The target is a 2-oxoglutarate-dependent ethylene/succinate-forming enzyme from Gammaproteobacteria, possibly just one domain of it. The site is a mostly helical patch with adjoining loops, and the binder is a 68-residue minibinder.

Target sequence: MHKIVPIVDISRYLDGSDPMGVVLELRHAATSVGFFQVVGHGVPHELIDSTRQVARHFFARPQDQKSVSGCLSLGEASNWRGYEHFASDNKEAFEIGLKTQGRVDAAGRPLLLHGDNLWPPGDPDFRHTVTAYHTATTNFARQLLGAMAWALGLDARYFEAKVIEPLAHLRLWKYPPHTELAPHKDHGFLTVLLQDECHGGLQVLRRVQPKAVPVQKQSVVEDRSALNGDLESREIAEEIALASTLSQNQSESIWLDVPVIPHAFVINVGRLFEIFCREIFPATIHRVRYTPYKTAKPETSQPRISLALFFAPDWDVTVVPPSALRAPGVGQVRSVQSGPHILFGYRWQQYVNSGEIPDVAAAKRRALEDIAVLANHDP

Starting binder: MSLFLKVEAELTPEEQEEFYAAMRQGHFDFKAEVAERTGEVNRPWTAEESKEFNRRMRELYRKFKASR

A model of the two together, with the target as the first chain:
């Protein structure tokens, strides 16, 4: 059992000098802890530094300069792109996705989560730098996904046709000092995270027992993962409770710290990929905790800046485990469409954040109803 | 069924490390063989080459188990 978050140097995969060695390291990391840090990824260090700098400068602006027309997120109407301030915990975000043209749904309406980005007016350096970072990390995520496909025993090119126009959403975050995040699982395939240089606090739940999910033979009319928001919360709580019980018997914390390594990306698998691979790579529960005595920086000070790329397959991709990942005699497996699955997260969070449906369980139920209409569009 | 799944179900952790080391060596050997035949280093494998590599790794596993 691993007691630290693994570090993988992916350069040997990218340059071809030892790709199988890296694939085996990735398999070990993804099947044991479910989180790992990547170095040697090929994204230029100067681009990483410049992106963090322009993000810091943007968030340091007066509020009225961030909430301007053309920059401020309009929720669904702007595909959640642009600047958003979250009143409940005072965090701030700026989001972009791939700029796509002409994407429409079956009714000919513009496809959700697609289209133009919103940019602060008069700041071409911010636009150019953030765009370059988004492109570089999206390309890295495609390469990493190929290596992880190979680590599942699939062809390294398995996903190439499934990530032509991926749902690749880059979110720049500013968190006030002492901000914490509750335990959760990410939703997509991969998260590529650049942590703040000076503020740690990311922790991942220690895996002390393999999770087995019995697959019972049953006729399923709808994809239950989209309908089971409350079940996911209960599964998270149960997983934490089990880990707490086993840790008491072994005298170890259930939470592993993710140390800040300059220019490294923290990688984890999201729920959509966990479904695809039948939990061979789990979507590991993680949180952010404030621990003032563990930081080298003054208590008073800097907000935490992090850059998260959330990466999932194209909108139209149906995620279903291939036969190579199914045991013989296994009954019905889950089938989930990428786009609606990702939209579910945006929808329920908007209901909560706007106050329209402040109860999380109710917001998730409404969001499931919303996406059920979209999931019935069959190409 | 994925060879990784068979290996992990049927071998101890110590045996898994030994087999994966052999698999890594098998990948180096196959890559060198392709490079010698084609004159190209680090070229993406054709579908036929990928299938042949996978066949060799399954045979390697069968021999590994038989030698235990």
């Amino acid at each position: 059992m691993h007691k630290i978050v693994p570090i993988v140097d992916i350069s040997r995969y990218l340059d071809g000098s030892d790709p199988m060695g890296v694939v085996l390291e990735l398999r070990h990391a993804a099947t044991s802890v479910g989180f790992f840090q990547v170095v040697g990824h090929g994204v230029p260090h100067e681009l990483i530094d410049s992106t963090r700098q322009v993000a810091r400068h943007f968030f340091a602006r007066p509020q009225d300069q961030k909430s301007v027309s053309g920059c401020l997120s309009l929720g669904e109407a702007s595909n959640w792109r642009g600047y958003e301030h979250f009143a409940s915990d005072n965090k701030e975000a700026f989001e972009i996705g791939l700029k796509t043209q002409g994407r429409v749904d079956a009714a000919g309406r513009p496809l959700l989560l697609h289209g133009d980005n919103l940019w602060p007016p008069g700041d071409p350096d911010f636009r150019h730098t953030v765009t370059a970072y988004h492109t570089a990390t999206t390309n890295f995520a495609r390469q990493l996904l190929g290596a992880m496909a190979w680590a599942l025993g699939l062809d390294a090119r398995y996903f190439e046709a499934k990530v032509i126009e991926p749902l690749a959403h880059l979110r720049l975050w500013k968190y006030p000092p002492h901000t914490e995040l509750a335990p959760h699982k990410d939703h997509g395939f991969l998260t590529v995270l650049l942590q703040d240089e000076c503020h740690g606090g990311l922790q991942v739940l220690r895996r002390v027992q393999p999770k087995a999910v019995p697959v019972q033979k049953q006729s399923v009319v709808e994809d239950r993962s989209a309908l089971n928001g409350d079940l996911e919360s209960r599964e998270i709580a149960e997983e934490i409770a089990l880990a707490s019980t086993l840790s008491q018997n072994q005298s170890e914390s259930i939470w592993l710290d993710v140390p800040v390594i300059p220019h490294a990306f923290v990688i984890n698998v999201g729920r959509l990929f966990e479904i695809f691979c039948r939990e061979i790579f789990p979507a590991t529960i993680h949180r952010v905790r404030y621990t003032p005595y563990k930081t080298a920086k003054p208590e008073t000070s800097q907000p935490r800046i992090s850059l998260a790329l959330f990466f999932a397959p194209d909108w139209d991709v149906t995620v279903v485990p291939p036969s190579a990942l199914r045991a013989p005699g296994v009954g019905q497996v889950r089938s989930v469409q990428s786009g609606p699955h990702i939209l579910f997260g945006y929808r329920w969070q908007q209901y909560v954040n706007s106050g329209e449906i402040p109860d999380v369980a109710a917001a998730k139920r409404r969001a499931l109803e919303d996406i059920a209409v979209l999931a019935n569009h069959d190409p | 069924m994925s060879l990784f799944l068979k290996v992990e179900a049927e071998l101890t952790p110590e045996e898994q490390e030994e087999f994966y080391a052999a698999m890594r060596q098998g990948h180096f050997d196959f890559k060198a063989e392709v490079a010698e035949r084609t004159g190209e280093v680090n070229r993406p494998w054709t579908a036929e080459e990928s299938k042949e590599f996978n066949r060799r790794m399954r045979e390697l596993y069968r021999k590994f188990k038989a030698s235990r």

The site takes in the target's Asp15 to Arg27 stretch, Trp150 to Gly153, Arg157, Ile280, Ala324 and Leu325. Every structure and outcome here is a computed prediction, with nothing measured in a lab. Each mutant is built on the best design so far, the incumbent, and compared with it.

## Mutant 1: position 20

Computed for Tyr20 to Glu: much weaker binding to the target. Tyr20, in the binder's second helix, rests against the target's Leu24. The mutant has no reliable pose to inspect, but a charged carboxylate is plausibly a poor substitute for an aromatic ring beside leucine.

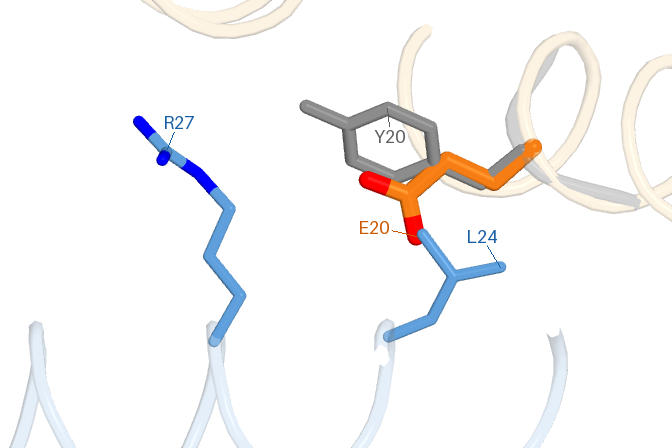
Tyr20 to Glu overlaid on the earlier pose near target Leu24 and Arg27, with the old side chain gray, the new one orange and target residues blue. In every panel, a dashed line is a polar contact in that particular model; the text follows the consensus of the predictions, so the two can differ.

## Mutant 2: positions 31 and 45

After Lys31 to Phe and Trp45 to Asp, the binder is predicted to hold the target far more loosely than the incumbent does. Lys31, in helix 2, hydrogen-bonds to the backbone of target Gly16, while loop residue Trp45 uses its own backbone to bond to target Arg157. Phenylalanine cannot replace lysine's donor group, but with the mutant's placement uncertain, either edit could be responsible.

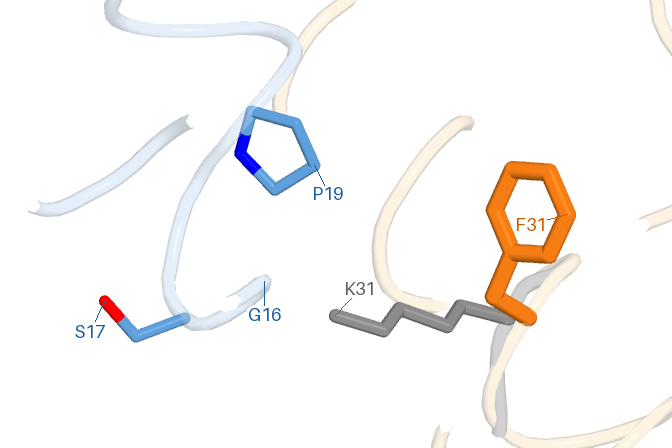
Lys31 to Phe overlaid on the earlier pose, with target Gly16, Ser17 and Pro19.

## Mutant 3: positions 5 and 31

The mutant with Leu5 to Gln and Lys31 to Tyr, set against the incumbent, is a much weaker predicted binder. Leu5, in helix 1, lies against target Ile280. No dependable pose emerges. Tyrosine can donate a hydrogen bond, though it may lack lysine's flexibility in reaching target Gly16; the two edits cannot be separated.

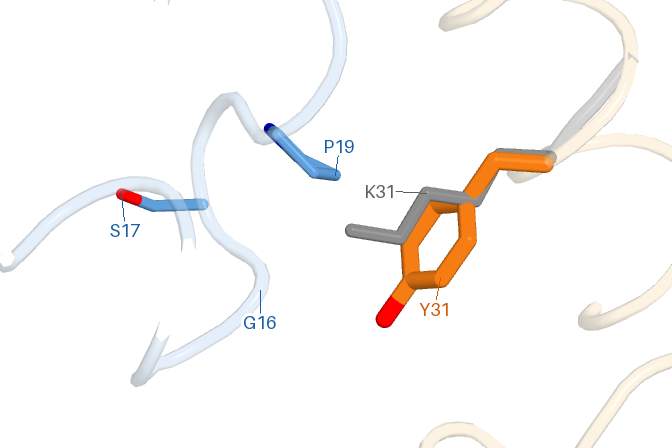
Lys31 to Tyr superimposed on the earlier pose, beside target Gly16, Ser17 and Pro19.

## Mutant 4: positions 20 and 24

Computed for Tyr20 to Arg with Arg24 to His: far weaker binding. The binder's Arg24, in helix 2, lies across target Asp18 and Gly21 and forms a salt bridge with Asp18. Histidine is shorter and mostly neutral, so it probably gives up that pairing just as the ring against target Leu24 disappears. The mutant cannot be placed with confidence.

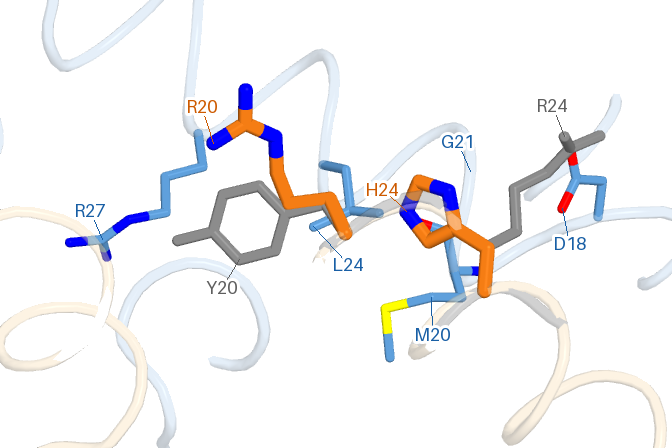
Tyr20 to Arg and Arg24 to His overlaid on the earlier pose, with target Asp18, Gly21, Leu24 and Arg27.

## Mutant 5: positions 8 and 31

After Glu8 to Asp and Lys31 to Leu, the modelled hold on the target is much looser than the incumbent's. Glu8, in helix 1, makes a salt bridge with target Arg27. Aspartate keeps the charge with less reach, and leucine has no side-chain donor for target Gly16. Either could matter, and the pose is too uncertain to say.

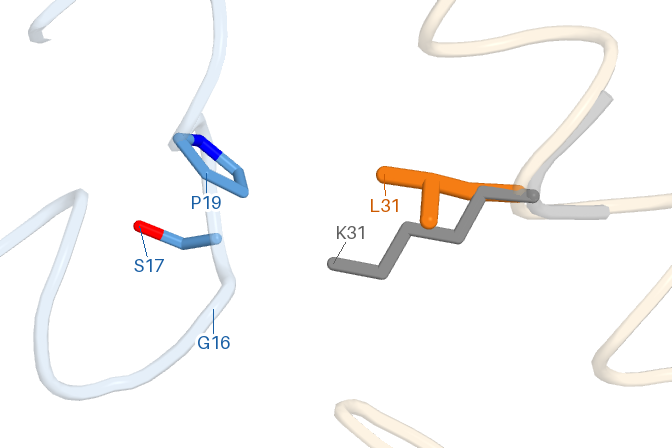
Lys31 to Leu near target Gly16, Ser17 and Pro19.

## Mutant 6: position 28

The Phe28 to Leu mutant, set against the incumbent, is a stronger predicted binder. Phe28, in helix 2, leans on target Asp18, whereas leucine only grazes Ser17 and Asp18. Elsewhere, binder Lys31 gains contact with target Pro19, and binder Met1 with target Pro328. My inference is that a smaller side chain lets the helix settle better against this polar loop. This mutant becomes the incumbent.

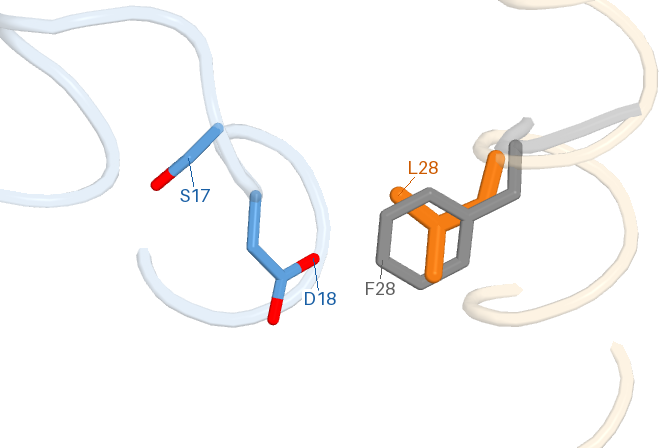
Phe28 to Leu beside target Ser17 and Asp18.

## Mutant 7: positions 5 and 9

Computed for Leu5 to Lys with Ala9 to Gln: much weaker binding. Lys5 leaves target Ile280 and merely brushes target Arg27, while position 9 makes no lasting contact before or after. The binder's Met1, Ser2 and Phe4 lose contacts with target Pro328, Ala324 and Leu152 respectively, although its Met23 and Arg24 gain contacts with target Met20 and Leu24. A positive charge near Arg27 may unsettle helix 1, but that edit is not isolated.

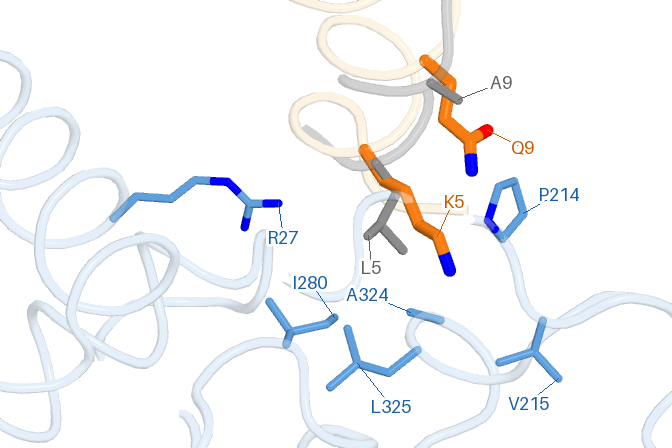
Leu5 to Lys and Ala9 to Gln, with target residues including Arg27, Ile280 and Ala324.

## Mutant 8: positions 24 and 44

After Arg24 to Gln and Pro44 to Leu, the binder is expected to grip far more loosely than the incumbent does. Neutral glutamine removes a like-charge approach to target Arg12, but also forfeits the salt bridge to target Asp18. Pro44 only skims target Arg157, though it may stiffen the binder's loop. No trustworthy pose is available to distinguish these effects.

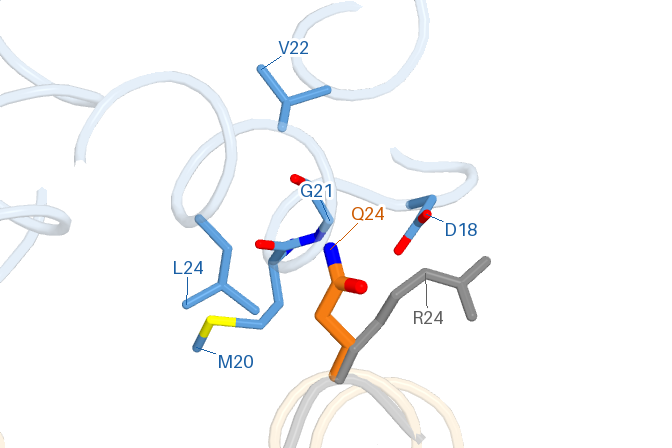
Arg24 to Gln overlaid on the earlier pose, near target Asp18, Met20, Gly21 and Leu24.

## Mutant 9: positions 5 and 22

The mutant with Leu5 to Glu and Ala22 to Leu is predicted to be a stronger binder than the incumbent. Glu5 rests on target Ile280 as leucine did, and position 22, in helix 2, has no stable target contact either way, so the contacts don't explain the gain. A negative charge may suit the neighborhood of target Arg27, which would fit the earlier glutamine and lysine results. Both edits carry forward.

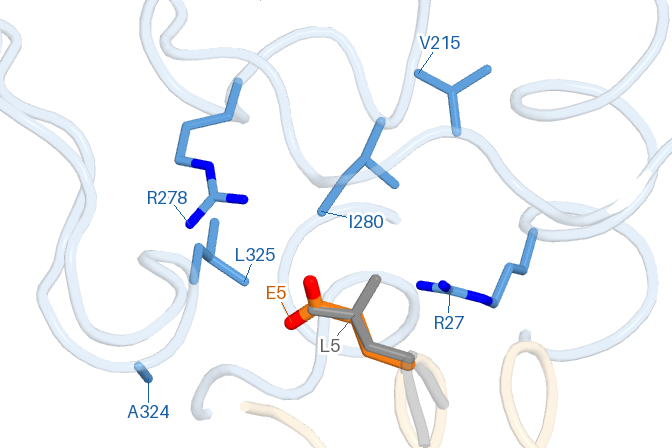
Leu5 to Glu, with target residues including Arg27, Arg278 and Ile280.

## Mutant 10: positions 20 and 28

Computed for Tyr20 to Thr with Leu28 to Phe: far weaker binding. The pose is unreliable, but threonine is probably too short to cover target Leu24 as tyrosine does. Restoring Phe28 also undoes an earlier gain, so both edits may contribute.

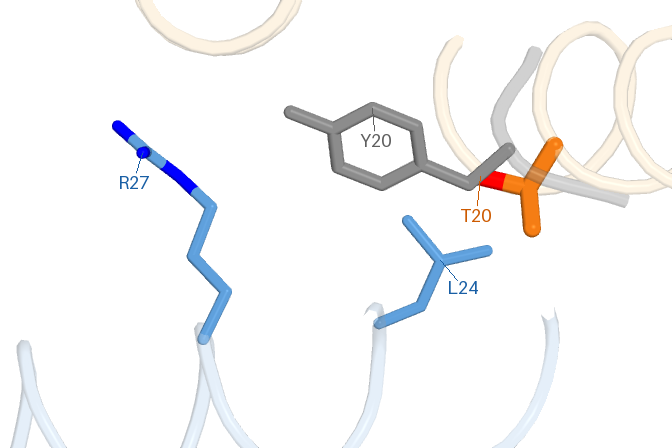
Tyr20 to Thr near target Leu24 and Arg27.

## Mutant 11: positions 4 and 42

After Phe4 to Val and Asn42 to Ser, the predicted grip is much looser than the incumbent's. Phe4, in helix 1, nestles among target Leu24, Arg27, Ala151, Leu152 and Gly153, and loop residue Asn42 hydrogen-bonds to the backbone of target Asp15. Both replacements are smaller and might fall short of those partners, though no clear placement confirms it.

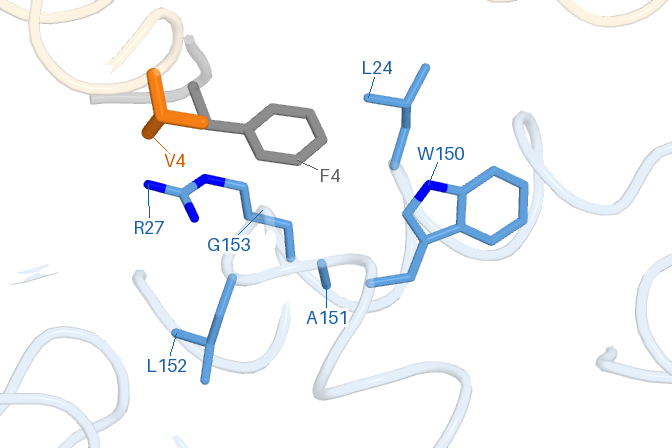
Phe4 to Val superimposed on the earlier pose, among target Leu24, Arg27 and Trp150 to Gly153.

## Mutant 12: positions 17 and 45

The mutant with Glu17 to Ala and Trp45 to Phe, set against the incumbent, is a stronger binder in the prediction. Position 17, in helix 2, has no steady contact in either form. Phe45 keeps the bond to target Arg157, which needs only its backbone. Binder Leu28 now settles on target Asp18, and binder Asn42 on target Gly16. The benefit looks indirect and cannot be assigned to one edit. Both are kept.

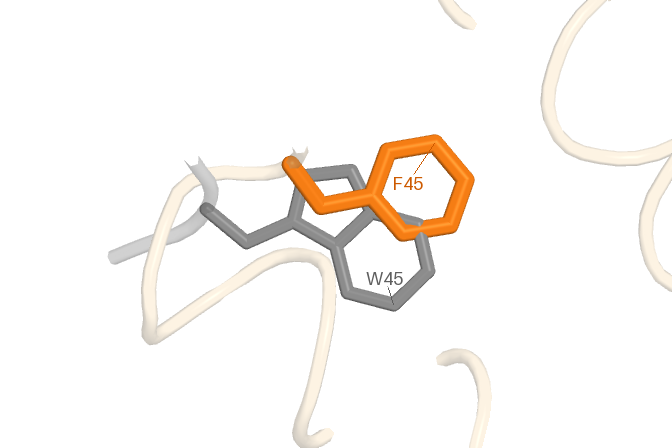
Trp45 to Phe, with no target residue close enough to be drawn.

## Mutant 13: positions 8 and 50

Computed for Glu8 to Asn with Ser50 to Ala: much weaker binding. Glu8 both lies against target Arg27 and pairs with its charge, whereas Asn8 hardly reaches it. Binder Glu5 picks up a salt bridge to Arg27, apparently without making up the loss. Position 50, in helix 3, only trades a glancing contact with target Arg157 for one with Asp155, so Asn8 is the likelier cause.

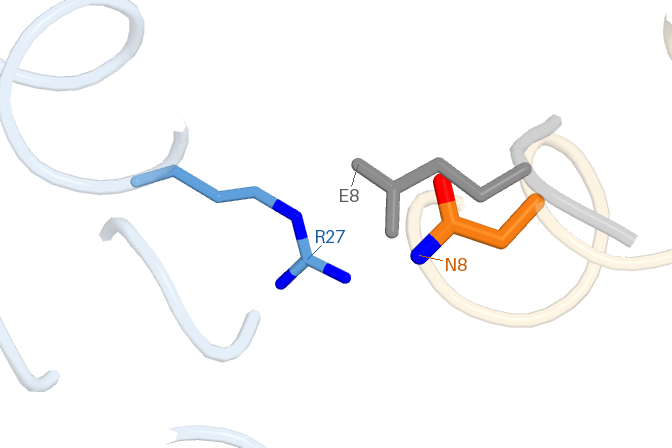
Glu8 to Asn beside target Arg27.

## Mutant 14: positions 4 and 8

After Phe4 to Trp and Glu8 to Asp, the binder is predicted to hold on more loosely than the incumbent does. Trp4 keeps target Leu24, Arg27 and Gly153, but exchanges Ala151 and Leu152 for Met20 and Val23. Asp8 retains the salt bridge to target Arg27 without the close packing. The loss is milder than with Val4 or Asn8, perhaps because a ring and a charge both survive.

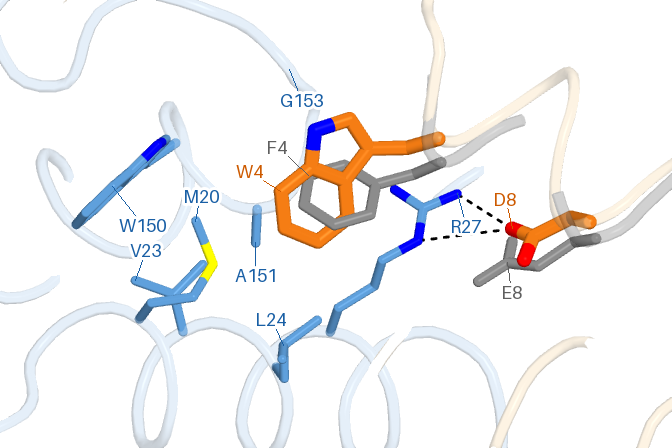
Phe4 to Trp and Glu8 to Asp, with target residues including Met20, Val23, Leu24, Arg27 and Ala151.

## Mutant 15: positions 23 and 31

The mutant with Met23 to Arg and Lys31 to Ala, set against the incumbent, is a far weaker predicted binder. Met23, in helix 2, lies against target Met20, a nonpolar partner that probably suits arginine poorly. Alanine cannot supply Lys31's hydrogen bond to target Gly16 and is unlikely to reach Pro19. The pose is again unresolved.

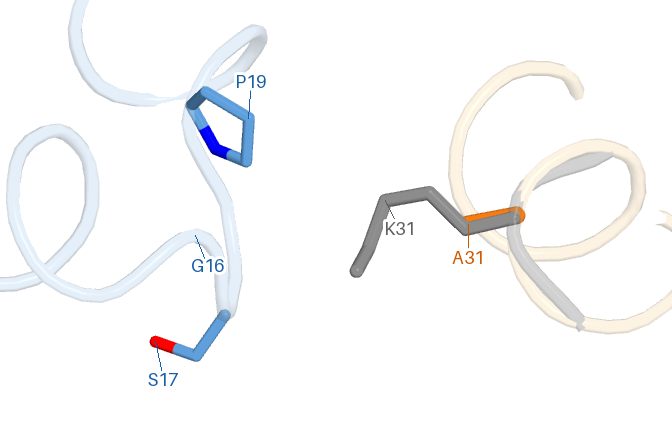
Lys31 to Ala overlaid on the earlier pose, near target Gly16, Ser17 and Pro19.

## What this target wants

The best design overall is mutant 12, carrying Leu5 to Glu, Glu17 to Ala, Ala22 to Leu, Phe28 to Leu and Trp45 to Phe. It is predicted to bind far better than the starting design, with a confidently modelled interface.

Final binder: MSLFEKVEAELTPEEQAEFYALMRQGHLDFKAEVAERTGEVNRPFTAEESKEFNRRMRELYRKFKASR

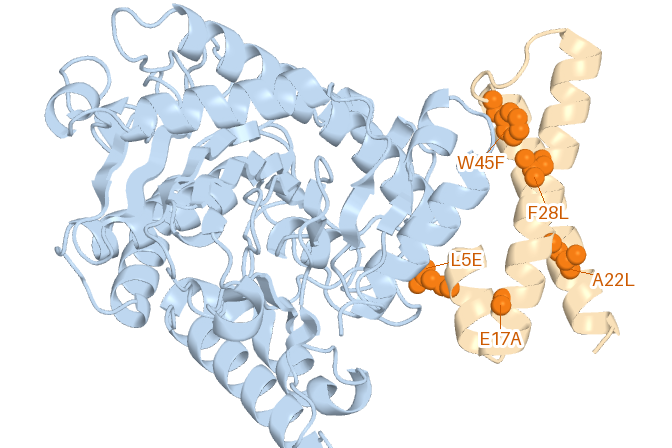
The final complex, with the target pale blue, the binder pale orange and side chains that differ from the start as orange spheres.

The predictions favor aromatic cover for target Leu24, from binder Phe4 and Tyr20, with Phe4 also reaching Ala151 to Gly153. Binder Met23, His27 and Phe53 surround target Met20, though the last two were never edited. Around that core, the favored partners are binder Glu8 for target Arg27, Arg24 for target Asp18, and Lys31 for the target's Gly16 backbone and Pro19. Leucine is preferred to phenylalanine at binder position 28, glutamate is accepted at 5, and phenylalanine at 45 preserves the backbone bond to target Arg157.

The predictions disfavor shrinking or enlarging the binder's Phe4, replacing Tyr20 with a charged or small residue, putting lysine at 5, and removing the charges at 8, 24 or 31. Only Tyr20 to Glu and Phe28 to Leu were tried alone, so the other preferences are inferences from paired edits.